Client: The target is a nonstructural protein from an unclassified Microviridae virus, possibly just one domain of it, and the binder is a 115-residue nanobody.

Target sequence: MVLHGYSVFDRKALVYHAPWFAVSDGAAARSFADLATDPNTSVGRHPGDYVLFLVADWDDTAGVVVPIHPALHVVDALSLVPQRQPDFFSGTDDLTRAATNRNGKEVI

Starting nanobody: QVQLVESGGGLVQAGGSLRLSCAASGFTVSRYNMYWYRQAPGKEREWVAAIFGRDGSTEYADSVKGRFTISRDNAKNTVYLQMNSLKPEDTAVYYCYVSDFISYWGQGTQVTVSA

Here is the predicted structure of the unmutated complex.
């Protein structure tokens, strides 16, 4: 099975963290969700700042890392964090319509 | 116009099976991460399953792993949740959700599992 290289991007610092390899987007996202739900990590404290990207493939025949540039978006940390159930206010202004993003508690 | 329409819910006895459908319009399901969530009365909405748009990989909440299967049919632009070995604890409204760039919830479909 081909492995893929994933990196957590800090959009405030504009830095890609050291990559790791996983078999799929789902497997990488599960690891990322563990960080996003851990309050002892920067991802857990500031999930709005972090994004998971696919940055490389591992060629297990040639034994090389093949870069993927530009990096491919996988998932935002915000999509993986537990959230309080948002209130929805029909017929209100644009501010409350922006608050219609409803998320349940989630760990991926 | 983005729309997600869930169907396939109903009343089923414990040990039974149901297949939920989420028909999507206004976007292509294979380009986005798609999720199933559920909410039981008096509880917070909880994640159940995900299918990742780019590579089609899947992940499950521990409580449903081995019993539920998320899948998609790209020709029908539809996501499915096959629910086997249902338990009364699975009773909930099930929601389809698309995240990242869209952030849209379906209306939900009721699943009731009787003892």

Where does the nanobody sit?

Consultant: In the model, CDR2 faces a target helix carrying D25, G26, A29 and R30, while CDR1 and CDR3 meet the strand from H73 to D76 and nearby S79. Numbering is sequential along each chain, with no antibody scheme. All structures and binding changes here are computed, and none is confirmed by measurement.

Client: The first trial is S103N in CDR3, where the serine only grazes target N101. What's the likely effect?

Consultant: Likely a gain in binding, so it becomes the running best. The pose shifts, but the asparagine has no lasting contact with the target, so the contacts don't explain the gain.

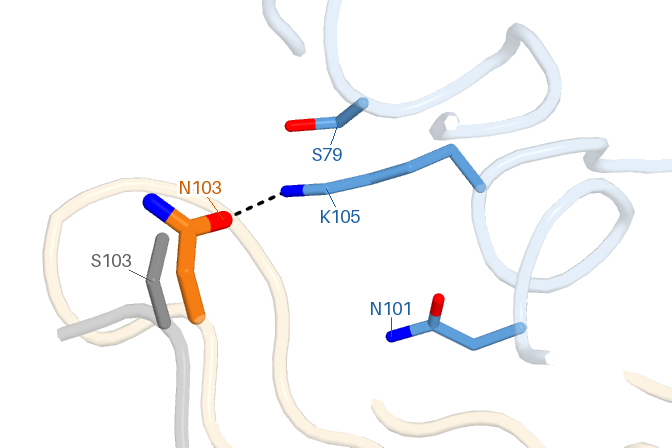
S103N near target S79, N101 and K105, with the old side chain gray, the new one orange and target residues blue. Dashes in these pictures mark polar contacts in a single prediction; the text goes by what most predictions agree on, which may be fewer bonds.

Client: I'm deciding whether to order R54H. This CDR2 arginine forms a salt bridge with target D25 and rests against target L54 and L72. Does the variant bind better or worse than the running best?

Consultant: Far worse, by prediction, and no reliable pose emerges. Histidine is shorter and mostly uncharged, so it probably cannot replace either the salt bridge or the arginine's reach along the leucines.

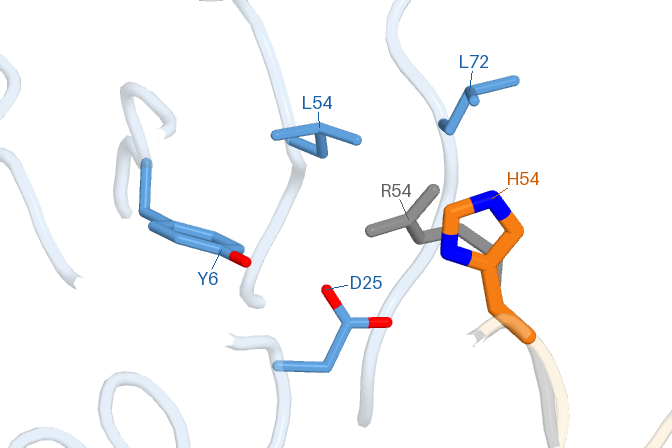
R54H laid onto the earlier pose, with target Y6, D25, L54 and L72.

Client: E59 in CDR2 lies against target G26 and R30 and pairs with R30's charge. Does E59R improve binding?

Consultant: No, predicted binding is much worse, and the model cannot place the nanobody confidently. The edit puts a positive charge beside target R30, plausibly turning attraction into repulsion.

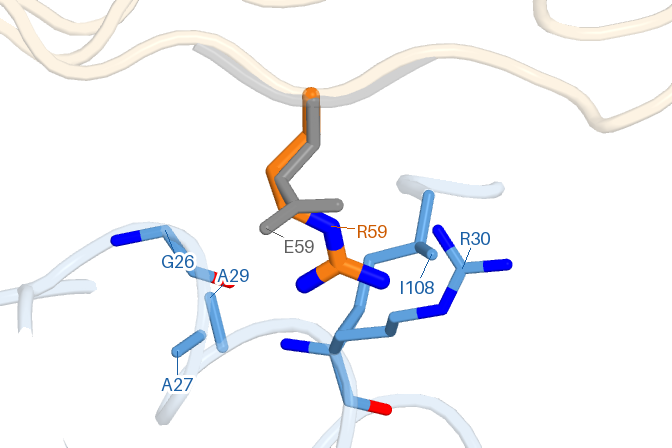
E59R laid onto the earlier pose, with target G26, A27, A29, R30 and I108.

Client: F52 in CDR2 covers D25, G26 and A29 on the target helix. What should I expect from F52S?

Consultant: Likely a large loss in binding, with no dependable pose. Glycine and alanine leave a flat patch on the helix that suits an aromatic ring, and serine is presumably too small and polar to cover it.

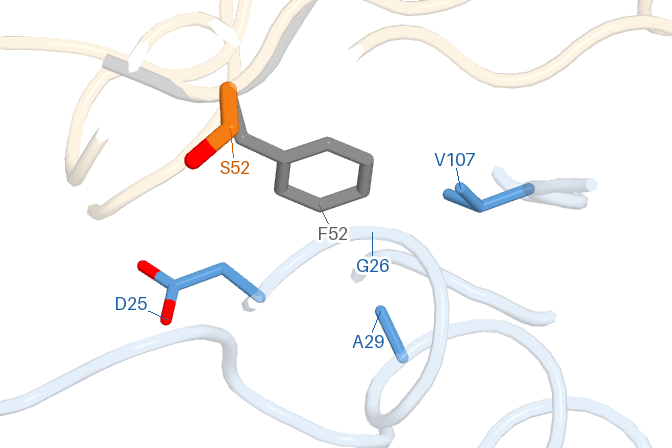
F52S laid onto the earlier pose, with target D25, G26, A29 and V107.

Client: Would F52Y, at that same helix contact, bind better or worse?

Consultant: Far worse in the prediction, again without a trustworthy pose. Tyrosine only adds a hydroxyl, which suggests the spot lacks either room or a hydrogen-bond partner for it.

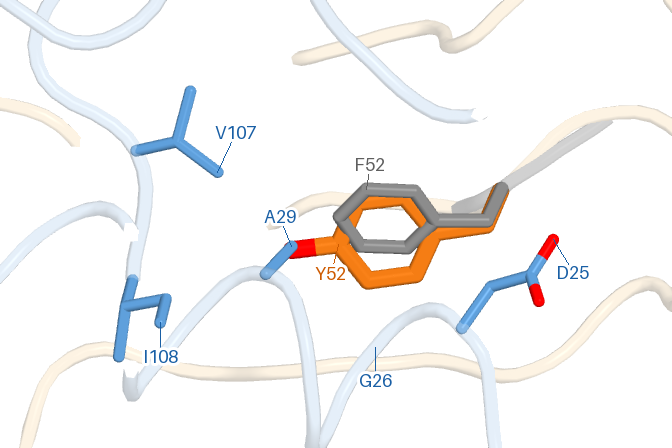
F52Y laid onto the earlier pose, with target D25, G26, A29, V107 and I108.

Client: The next trial combines R54H, at the bridge to target D25, with D100E in CDR3. D100 touches target H73 and V75 and hydrogen-bonds to S79 and the backbone of D76, close to D76's own negative charge. Does the pair improve binding?

Consultant: No, computed binding falls sharply and the pose is uncertain. R54H does that alone, so this trial says little about D100E.

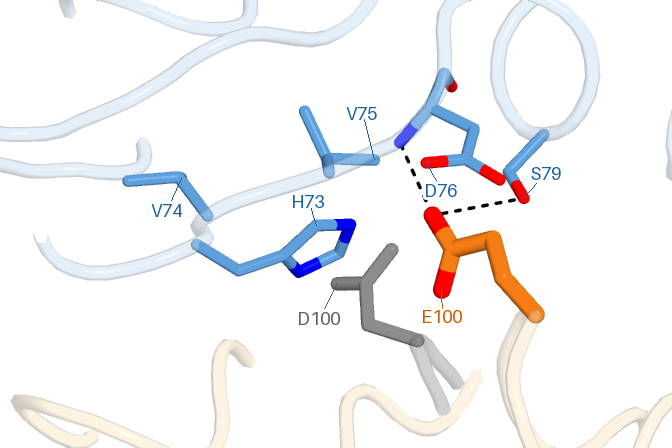
The D100E edit, with target H73, V74, V75, D76 and S79.

Client: What's the likely effect of D100V, replacing that same hydrogen-bonding aspartate?

Consultant: Likely a large loss, with no convincing pose. Valine removes the like charge beside target D76, but its side chain cannot hydrogen-bond. Those bonds seem to matter more than the repulsion.

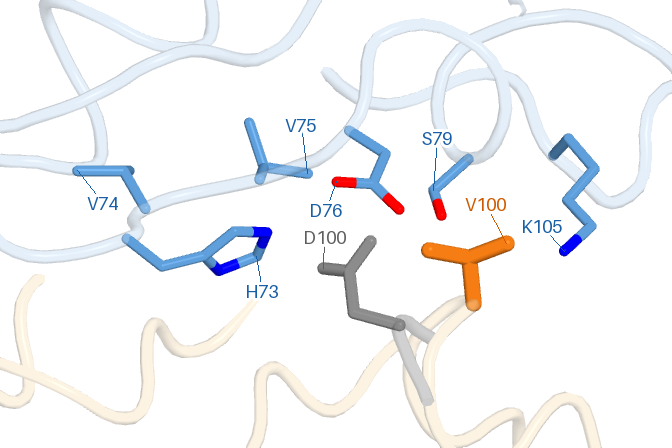
D100V laid onto the earlier pose, with target H73, V74, V75, D76, S79 and K105.

Client: N33 in CDR1 hydrogen-bonds to the backbone of target V74. Is N33A worth ordering together with F52Y at the helix contact?

Consultant: Binding is predicted to drop steeply, and no clear pose forms. Alanine cannot make that side-chain bond, but F52Y is already damaging alone, so N33A's share is unknown.

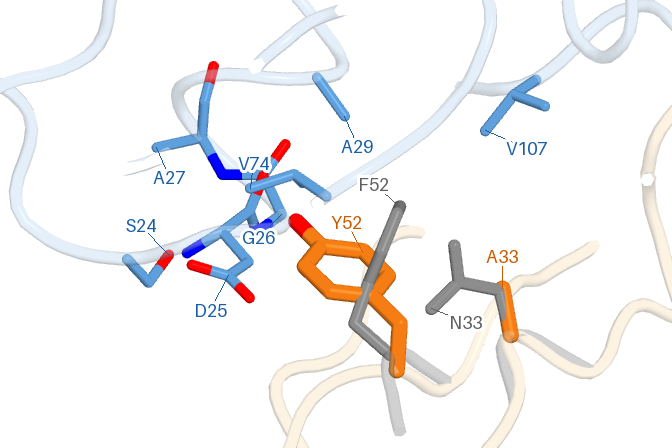
N33A and F52Y laid onto the earlier pose, with target S24, D25, G26, A27, A29, V74 and V107.

Client: Does N33S alone, at that link to target V74, improve binding?

Consultant: No, modelled binding is much worse and the placement is unreliable. Serine can hydrogen-bond, but it is shorter than asparagine and may not reach the strand's backbone.

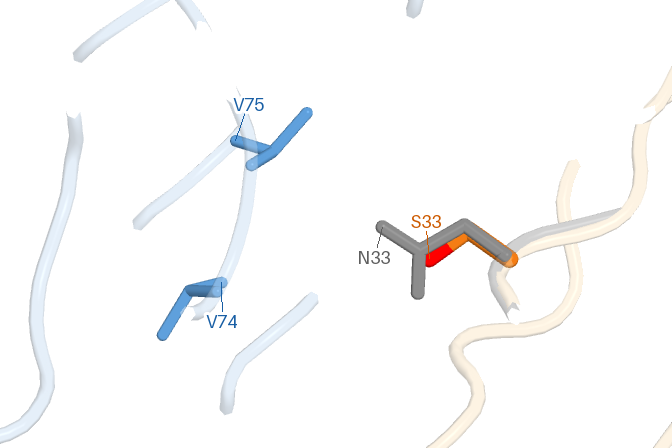
N33S laid onto the earlier pose, with target V74 and V75.

Client: Now E59M with S99A. E59 has its contacts with target G26 and R30, including the salt bridge, and S99 in CDR3 just brushes target S79. What's the likely effect?

Consultant: Likely a gain, and both edits join S103N in the running best. M59 lies against target A29, R30 and L80, while A99 still only brushes S79. The pose shifts and the nanobody's framework gains contacts: E44 meets target P82, R45 makes a backbone-to-backbone hydrogen bond with Q83, and W47 bonds to the backbone of L80. Nonpolar packing and a wider interface may outweigh the lost salt bridge, though neither edit is isolated here.

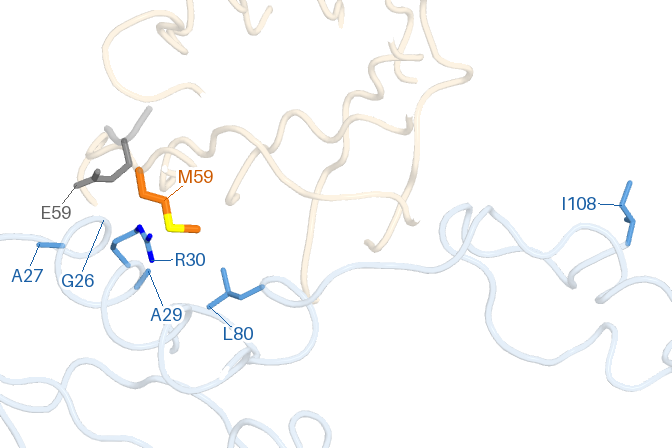
The E59M edit, with target G26, A27, A29, R30, L80 and I108.

Client: With M59 against target A29, R30 and L80, would M59L bind better or worse than the running best?

Consultant: Worse; predicted binding drops. Leucine keeps A29 and R30 but misses L80. The pose shifts, and the nanobody loses Y60's backbone hydrogen bond to target R30 and F101's contact with target H73. Leucine is nonpolar too, but its shorter, branched shape apparently fits less well.

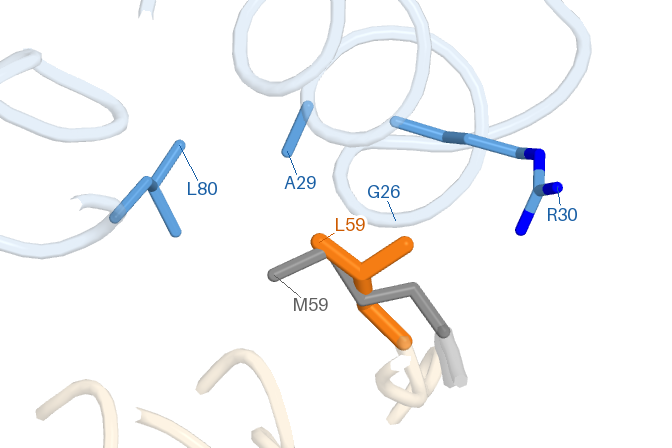
M59L, with target G26, A29, R30 and L80.

Client: D55 in CDR2 touches target D25 and hydrogen-bonds to its backbone, despite their like charges. Does D55H improve binding?

Consultant: No, predicted binding is far worse, with no settled pose. The bulkier ring may disrupt the hydrogen bond or the loop's shape, costing more than relieving the repulsion gains.

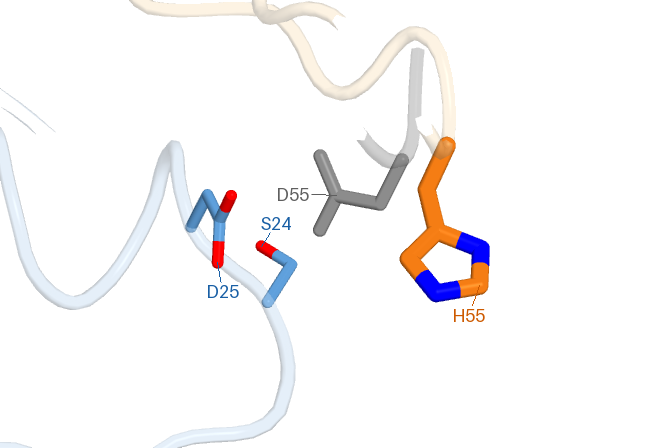
D55H laid onto the earlier pose, with target S24 and D25.

Client: In the running best, D100 touches target H73 and bonds to S79 and the backbone of D76. What's the likely effect of D100E alone?

Consultant: Likely a gain, and it is carried forward. The pose shifts, and glutamate keeps both hydrogen bonds while lying against target H73, V75 and D76. The like charge remains. The extra methylene probably lets it pack along the strand while keeping the polar tip that valine lacks.

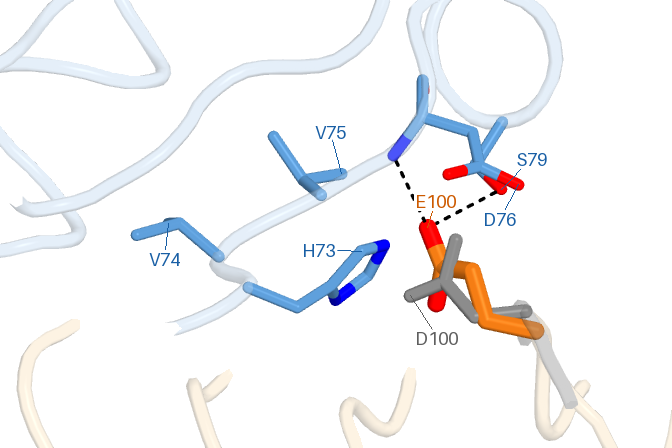
D100E, with target H73, V74, V75, D76 and S79.

Client: M59 now contacts target G26, A29, R30 and L80. Should I expect better or worse binding from M59G?

Consultant: Far worse, according to the model. Glycine makes no stable contact. The nanobody's W47 and Y60 lose their hydrogen bonds to target L80 and R30, and its K65 comes near R30's like charge. The methionine seems to support the surrounding contacts as well as making its own.

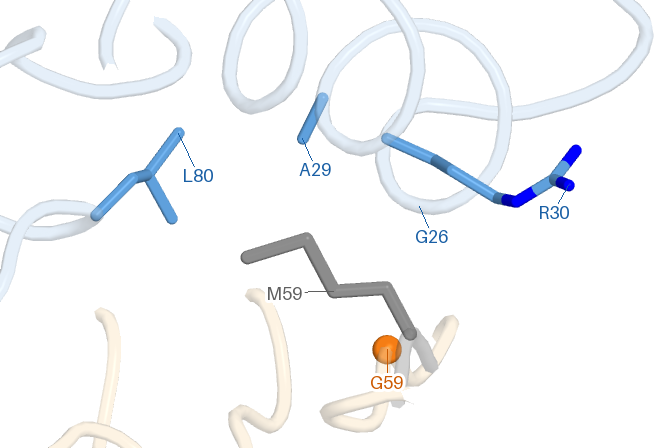
M59G, with target G26, A29, R30 and L80.

Client: F52 now reaches target V74 and V75 as well as D25, G26 and A29. Does F52Y improve binding in this setting?

Consultant: No, predicted binding is again much worse, with no credible pose. The ring sits between helix and strand, where a hydroxyl is probably hard to accommodate.

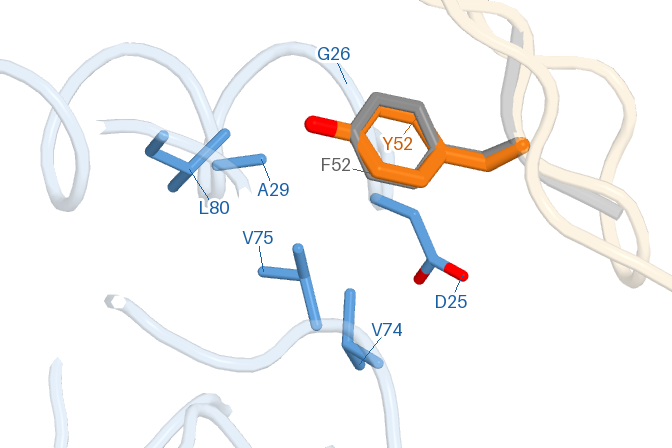
F52Y laid onto the earlier pose, with target D25, G26, A29, V74, V75 and L80.

Client: What's the likely effect of M59Q, replacing the methionine that spans target G26, A29, R30 and L80?

Consultant: Likely a large loss. Glutamine hydrogen-bonds to the backbone of target G26 and touches G26 and R30, but not A29 or L80. The pose shifts, the nanobody's W47 loses both its bond and its packing with target L80, and F52 leaves target V74. Glutamine is about as long as methionine, so its polar tip is the likely problem.

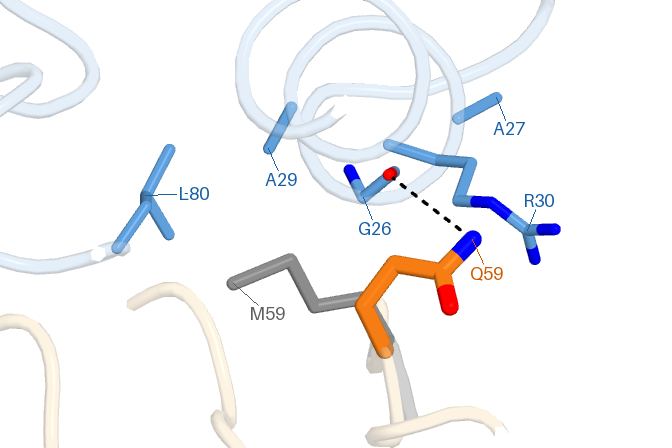
M59Q, with target G26, A27, A29, R30 and L80.

Client: Which design is best overall?

Consultant: The one carrying E59M, S99A, D100E and S103N. It is predicted to bind far better than the start, with a confidently modelled interface.

Final nanobody: QVQLVESGGGLVQAGGSLRLSCAASGFTVSRYNMYWYRQAPGKEREWVAAIFGRDGSTMYADSVKGRFTISRDNAKNTVYLQMNSLKPEDTAVYYCYVAEFINYWGQGTQVTVSA

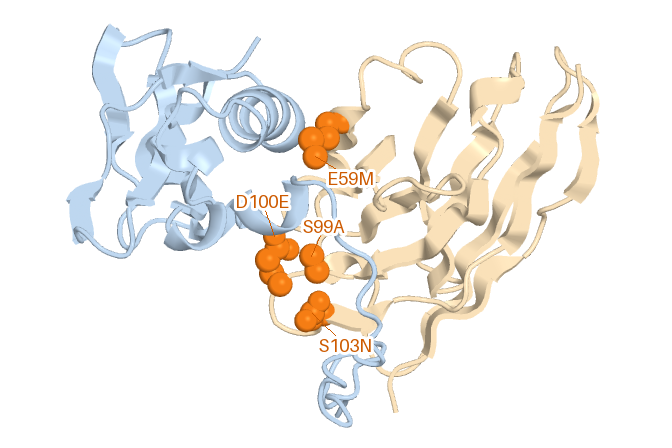
The final complex, with the target pale blue, the nanobody pale orange and the side chains that differ from the start as orange spheres.

Client: What does this target want from a binder?

Consultant: The predictions favor a binder that grips both helix and strand. At the helix, they favor phenylalanine at binder position 52 over target G26 and A29, arginine at 54 pairing with target D25, and aspartate at 55 bonding to D25's backbone. Position 59 does best with methionine, whose long, flexible, nonpolar chain spans target A29, R30 and L80.

Along the strand, they favor side chains that can reach the target's backbone: asparagine at 33 for V74, and glutamate at 100 for D76, with a further bond to S79. The nanobody's framework extends the interface, with Y37, E44, R45, W47 and W105 around target S79 to Q83, and Y60 and D62 at target R30. These positions are not varied, and the binder's A99 and N103 have no clear contact role.

The predictions argue against shortening 33, histidine at 54, serine or tyrosine at 52, and arginine, glycine, glutamine or, less severely, leucine at 59. They also disfavor giving up a hydrogen bond at 55 or 100 merely to remove a like charge.